Point mutations in a minibinder for an Alcaligenes epimerase/dehydratase

The target was an NAD-dependent epimerase/dehydratase domain-containing protein from Alcaligenes.

Target sequence: MDSRQRTLLLAGAGDLGTRTGMLARHHEWPVIGLRRHVPLDDHSGIEWVEADLSEPTSLRLKHRKITHVLYAVSPDQRSQAAYERVFLHGLENLLNELDLKALKRFVFVSSSAVYGPSTEWVDENSPTEPTQFNGRVLLEAEQLLHHRIPAQAVVIRPSGLYGPGRTQLLDRLREGRATVPDDPEHWANRLHIEDAARACWHLLRTPAPFPCYIGTDSRPYRITELYDGLADLLEVAHPERRQSNEGGKRLSNQRLLDSGFQLDWPDALQGYAQLIKDGA

Starting binder: MSLYEQVLTYFDDEIVEENKEHFKRVKEIFDLIDENGKSDELLKVADEALAFLKIAFDKPEKLEDDEIADLEFNSQLDYFLKRVKKIIS

A model of the two together, with the target as the first chain:
């Protein structure tokens, strides 16, 4: 029962990382957050450490007894070099600075971008065939993680995040600037940011986890249904259709649900309706 | 120097090459503006499109949800292309 000592490290304390860290603080776990600029007046209870994951000498973690990690970083640019810096170099630097004997769980936030388009349901056993550099770098990072710490690593692959502060699609629809693929078989998948944080918190604690989970809500929409439904909620015109060869995919959350996770926001049109009601 | 060549001066060569399919579509928009006389209306679209591109590649504080970001990027390029075509029709 020596396992009662638990310390969560947030590697990447942006929106998702901070939300998950606050869930851990509510359950009285000690939480250390890595951030380039430490908040001055923070009531979260998180112990902030000024660090840059790309600079291994800034990490000074080997004297800390870290048992759990959430890796939820964001690149500074949409470029391969920026993705490699935070998802490959930053990951390897952190793994080299941790006491891996003390480490019990490492949750890595990947993306459904590791999957290519598909006409079939996509689950965790489906081929990972990314079509762009971001998905390729993320898949390489997943492979690095599982090679280095196969016993502790759990990957979550979230779908498109929405929620408070994530309303750019609503703005485009209101302004008549949105278009939607003219393909009724193009599927879209969403995950409310609060459920993403709750899923990360769940996977930090799940006994005997699978190596990988898809994180998405329970209602994939045909993209035209999603966009038209949002336009209806906003009382604006349906977006114009465009020609597209992008393709979509329909993601299954069944493994995550079978692990005992329950969504607060299982249907994105209902989640967006609440955001609109709240003033989004 | 074409408008597209001027636009490229705002981005590192690596960003352009890594996003070459997106930049093919960017080229289509700016070439149409060049070919059709660069009226005040067309140059306004050019300015707005450039401002969007700078946000998309150089200030991605939004990082990320890559699936949503990519879909919305293509939606915005189609919006700009539609505006150019409407002006020149």

All structures and binding changes described here were computed, and none was checked by experiment.

The first mutant was E18→K. In the binder's second helix, E18 lay against target Q80 and F133 and hydrogen-bonded to the Q80 backbone. With the starting design as the reference, the predicted outcome was a loss. The lysine mutant could not be placed reliably, but the site may prefer a negative charge.

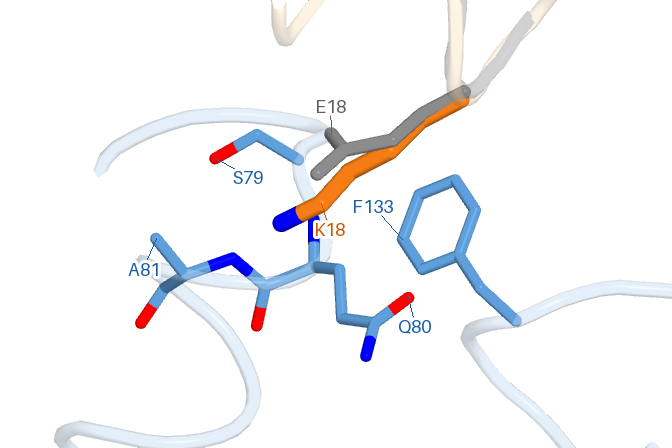
E18→K overlaid on the earlier pose near target Q80 and F133, with the old side chain gray, the new one orange and target residues blue. The close-ups each come from a single predicted structure, whose polar contacts are dashed; the discussion ignores those that don't recur across predictions.

E67→D shortened a binder loop residue that only grazed target S112, G160 and K249. In the model, this neither helped nor hurt binding. Aspartate formed a hydrogen bond to S112, apparently of little net value, and was not kept.

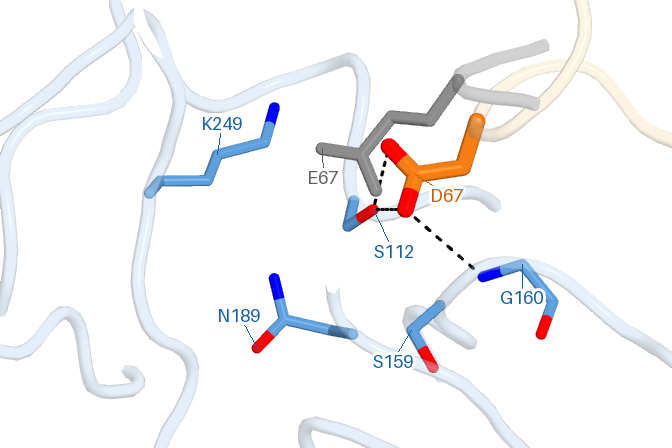
E67→D beside target S112, G160 and K249.

D70→H, in the binder's fourth helix, replaced a residue that formed a salt bridge with target R78 and a hydrogen bond with Q132. The mutant was expected to bind much as before, and the reference stayed. Its pose was uncertain, leaving the tolerance for histidine unexplained.

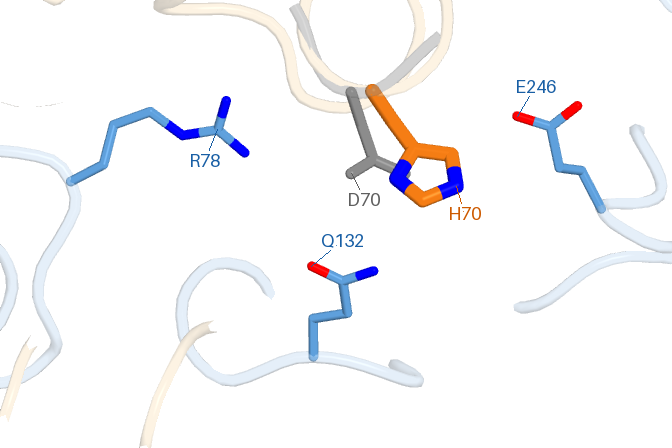
D70→H beside target R78 and Q132.

D65→S changed a binder loop residue resting on target G160. The predicted interaction was greatly strengthened, and this mutant became the reference. Serine sat against target L161 and hydrogen-bonded to its backbone. A small, neutral hydroxyl probably suited this stretch better than a carboxylate, which is costly to strip of water. Contacts also shifted farther away: binder K82 gained a bond to the target R241 backbone, while binder D78 lost its salt bridge to target R242.

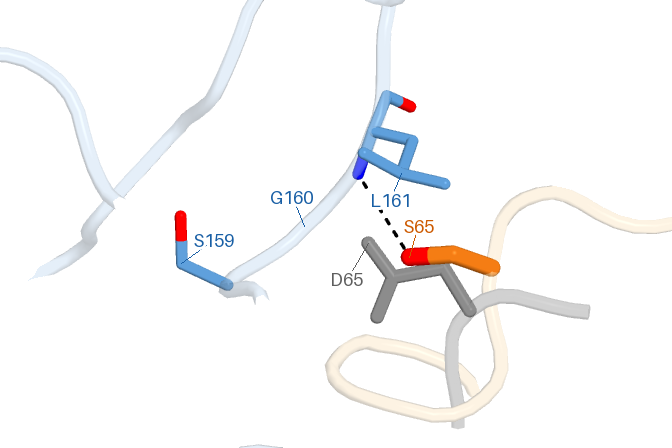
D65→S beside target G160 and L161.

E14→D trimmed a second-helix residue that brushed target Q80 and A81. Against the new reference, the computed result was a wash, and glutamate stayed. Aspartate made no lasting contact, but there had probably been little to lose.

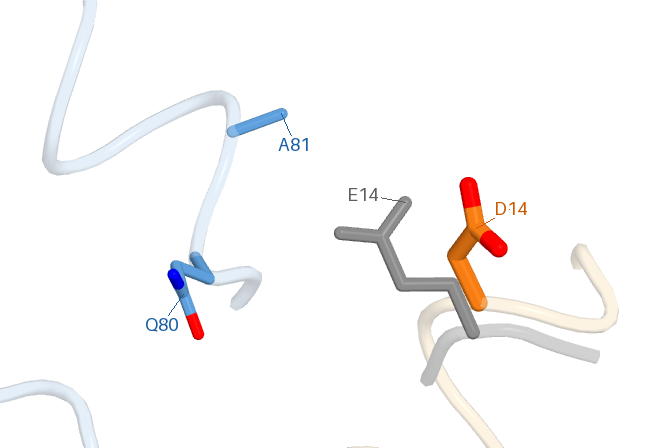
E14→D beside target Q80 and A81.

D78→N removed the charge from a fourth-helix residue that hydrogen-bonded to target T179 and leaned on T179 and R242. This hurt predicted binding. Asparagine retained only the R242 contact, suggesting that the carboxylate mattered as a hydrogen-bond acceptor or as a counter-charge to the arginine.

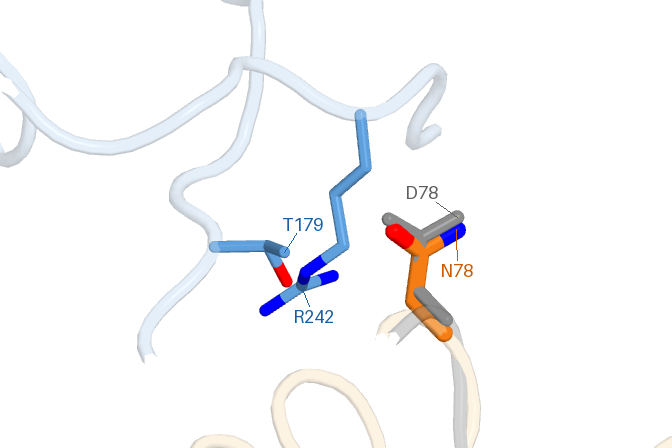
D78→N beside target T179 and R242.

D58→L put a hydrophobic side chain in the binder's third helix, where aspartate had hydrogen-bonded to target Q77. The mutant was predicted to bind more tightly and became the reference. Leucine only skimmed target D76 and Q77, while binder Q76 gained a bond to the target R177 backbone. The local contacts did not explain the gain, though removing a negative charge near target D76 may have eased repulsion.

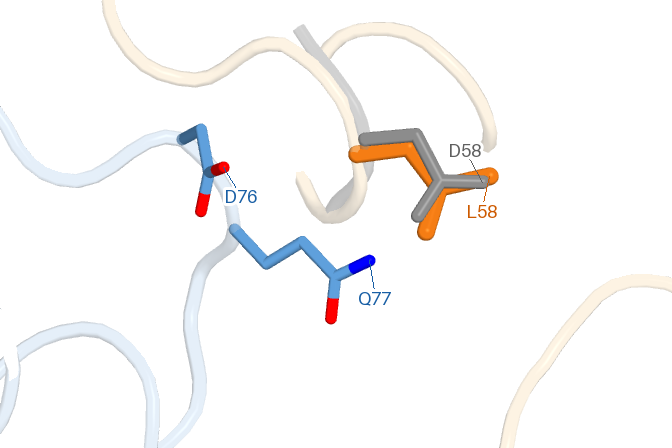
D58→L beside target D76 and Q77.

Y79→Q replaced a fourth-helix aromatic ring that lay against target R177. The modelled interaction was greatly weakened, and no dependable pose emerged. Tyrosine offers arginine a broad, flat surface, which flexible glutamine probably could not match.

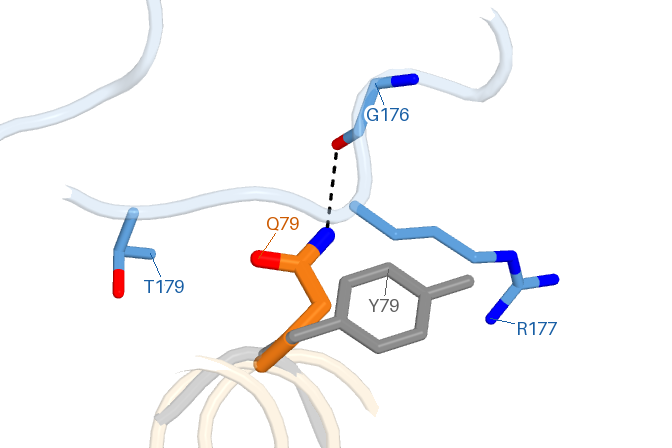
Y79→Q beside target G176, R177 and T179.

E67→D was then tried on the updated reference, where E67 hydrogen-bonded to target S111 and nestled against S111, P158, S159 and G160. This time the predicted outcome was a loss. Aspartate bonded to target S112 and formed a salt bridge with K249, while binder E64 stopped packing against target R166 and binder D70 lost its bond to target Q132. Shortening likely cost more once the longer side chain was well seated.

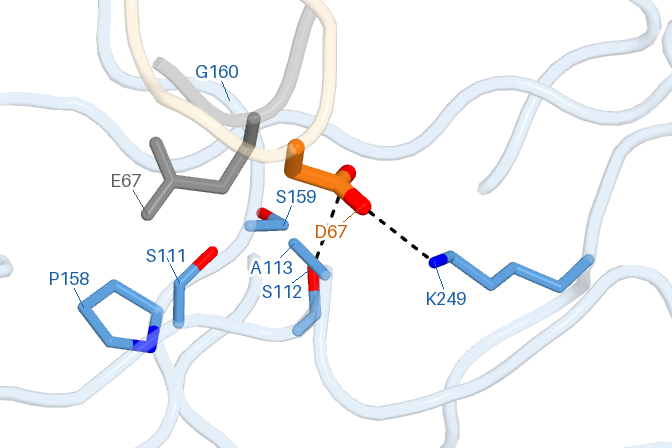
E67→D among target S111, S112, P158, S159, G160 and K249.

D70→S put a small hydroxyl in place of the binder carboxylate that engaged target R78 and Q132. It badly hurt computed binding. Serine made only a glancing contact with target E246, and binder Q76 lost its bond to the target R177 backbone. Since histidine had been tolerated in the starting design, lost charge may not be the whole story: serine may also have been too small.

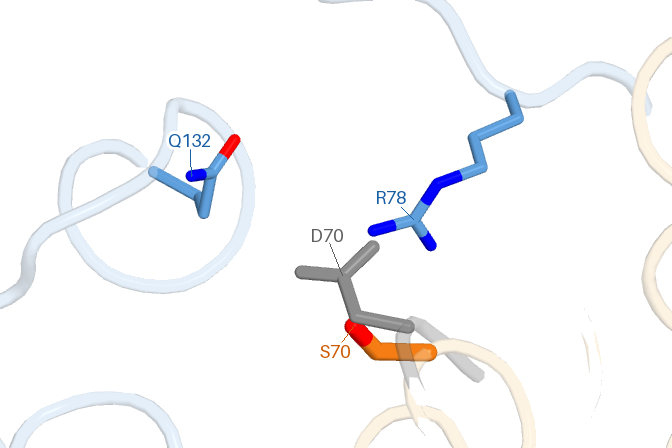
D70→S beside target R78 and Q132.

I15→L moved the branch point of a second-helix side chain that lightly touched target Q77, R78 and S79. The mutant was expected to bind less tightly. Leucine settled against R78 and S79, but binder E14 lost a bond to the target A81 backbone. The new shape may have nudged the helix out of position.

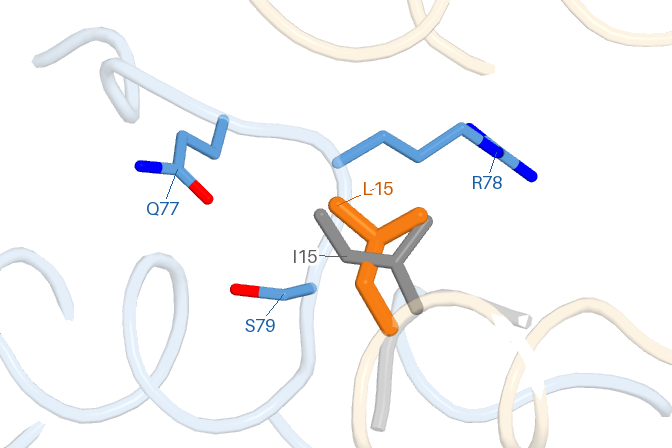
I15→L beside target Q77, R78 and S79.

Q76→Y enlarged a fourth-helix residue that rested on target R172 and hydrogen-bonded to both the backbone and side chain of R177. The predicted interaction was much weaker. There was no trustworthy pose to inspect, but a bulky ring probably could not reproduce the bonds of an amide, which both donates and accepts.

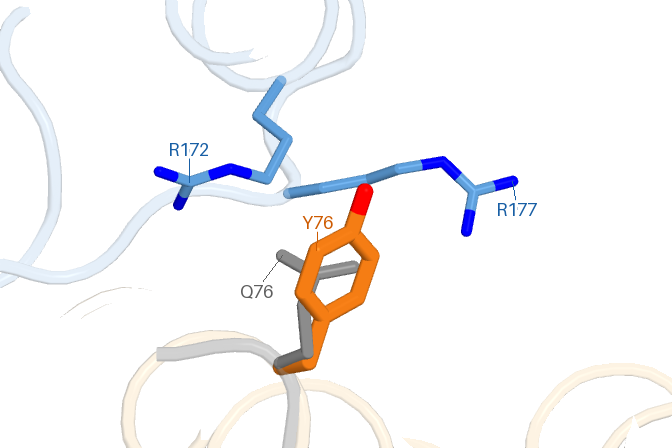
Q76→Y beside target R172 and R177.

F57→A removed a third-helix ring that pressed against target R78, at a position also joined to R78 by a backbone hydrogen bond. The computed result was a large loss. The backbone bond survived, but the packing vanished, as did the salt bridge from binder D66 to R78. New contacts from binder N19 and E67 did not compensate. The ring likely helped hold the arginine in place for its other partners.

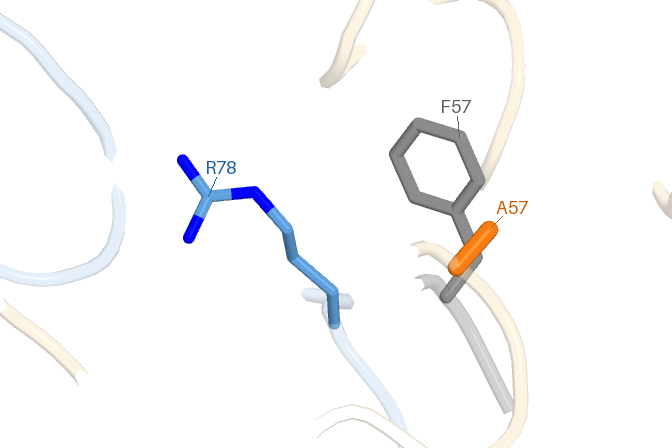
F57→A beside target R78.

E18→D shortened the binder acid that touched target Q80 and F133 and bonded to the Q80 backbone. This greatly helped predicted binding, and the mutant became the reference. Aspartate kept those contacts and added target S79, while binder E14 and I15 settled onto target S79 and Q77, respectively. Unlike lysine, it preserved the negative charge, and its shorter reach probably let the helix sit closer.

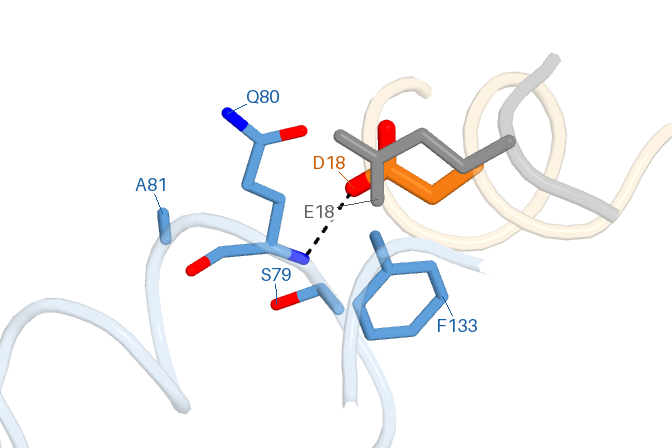
E18→D beside target S79, Q80 and F133.

I15→W placed a large ring system where isoleucine now rested on target Q77. The mutant was predicted to bind far less tightly. Tryptophan touched both Q77 and S79, but binder E14 and D18 lost their packing against S79. As with leucine, a local gain seemed to come at the neighbours' expense.

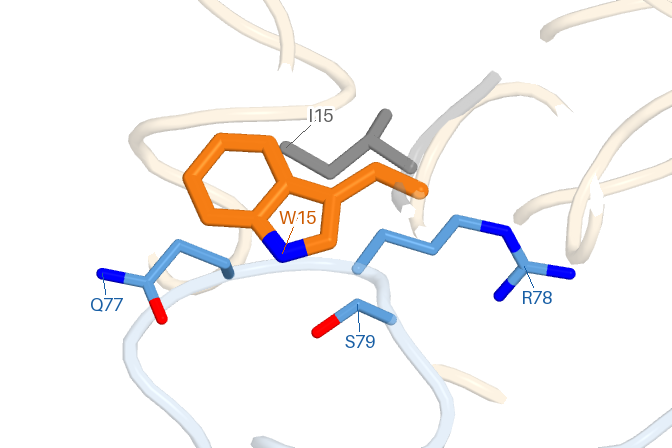
I15→W beside target Q77, R78 and S79.

E67→Q neutralised the binder loop residue that bonded to target S111 and lay along P158, S159 and G160. The modelled interaction was preserved, and the reference stayed. Glutamine rested on S111 and S159 without the hydrogen bond, and binder I68 gained contact with target R190. Alongside the aspartate results, this suggested that length mattered more than charge once the loop was seated.

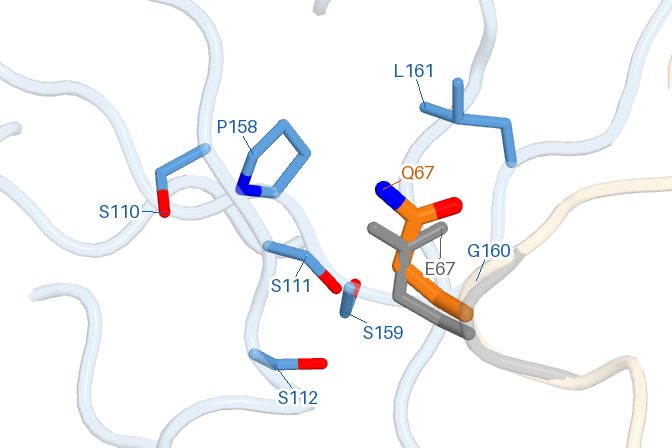
E67→Q among target S111, P158, S159 and G160.

N74→L replaced a fourth-helix amide that touched and hydrogen-bonded to target E246. Relative to the reference, the predicted outcome was a loss. Leucine kept the contact without the bond. Binder E67 and I68 gained contacts, but binder D66 lost its salt bridge to target R78 and packing on Y83, and binder E64 lost packing on target R166. The polar link may have helped steady the helix and the loop before it.

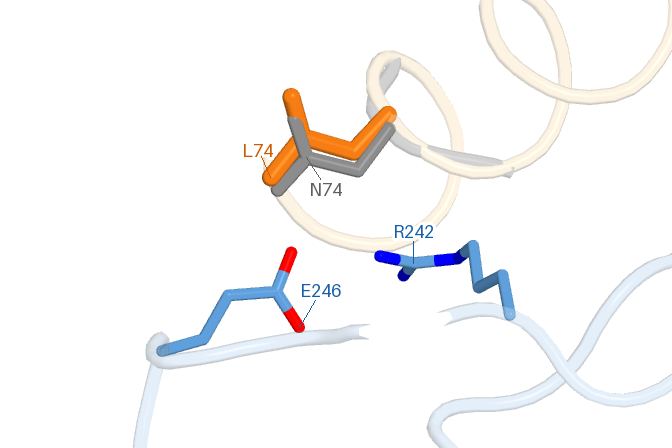
N74→L beside target R242 and E246.

The best design overall carried E18→D + D58→L + D65→S and was predicted to bind far better than the start, with a confidently modelled interface.

Final binder: MSLYEQVLTYFDDEIVEDNKEHFKRVKEIFDLIDENGKSDELLKVADEALAFLKIAFLKPEKLESDEIADLEFNSQLDYFLKRVKKIIS

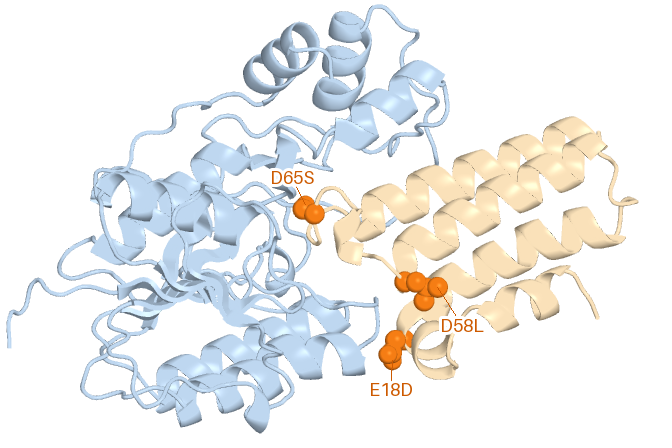
The final complex, with the target pale blue, the binder pale orange and the side chains that differ from the start as orange spheres.

The predictions favored a close fit around target R78 to Q80. On the binder, that meant a short acid at 18, isoleucine at 15 and an aromatic ring at 57, with D66 and D70 pairing with target R78. Leucine was preferred to aspartate at 58. In the binder loop, they favored a small hydroxyl at 65 for the target L161 backbone and a side chain of glutamate or glutamine length at 67. Along the fourth helix, they favored an amide at 74 for target E246, an amide at 76 and an aromatic ring at 79 for target R177, and an acid at 78 near target T179 and R242.

The predictions argued against lysine at binder position 18, leucine or tryptophan at 15, serine at 70, losing the rings at 57 or 79, neutralising 78, and trading the amides at 74 or 76 for more hydrophobic groups. Added contact at one position was a poor guide to predicted binding when other residues gave up theirs.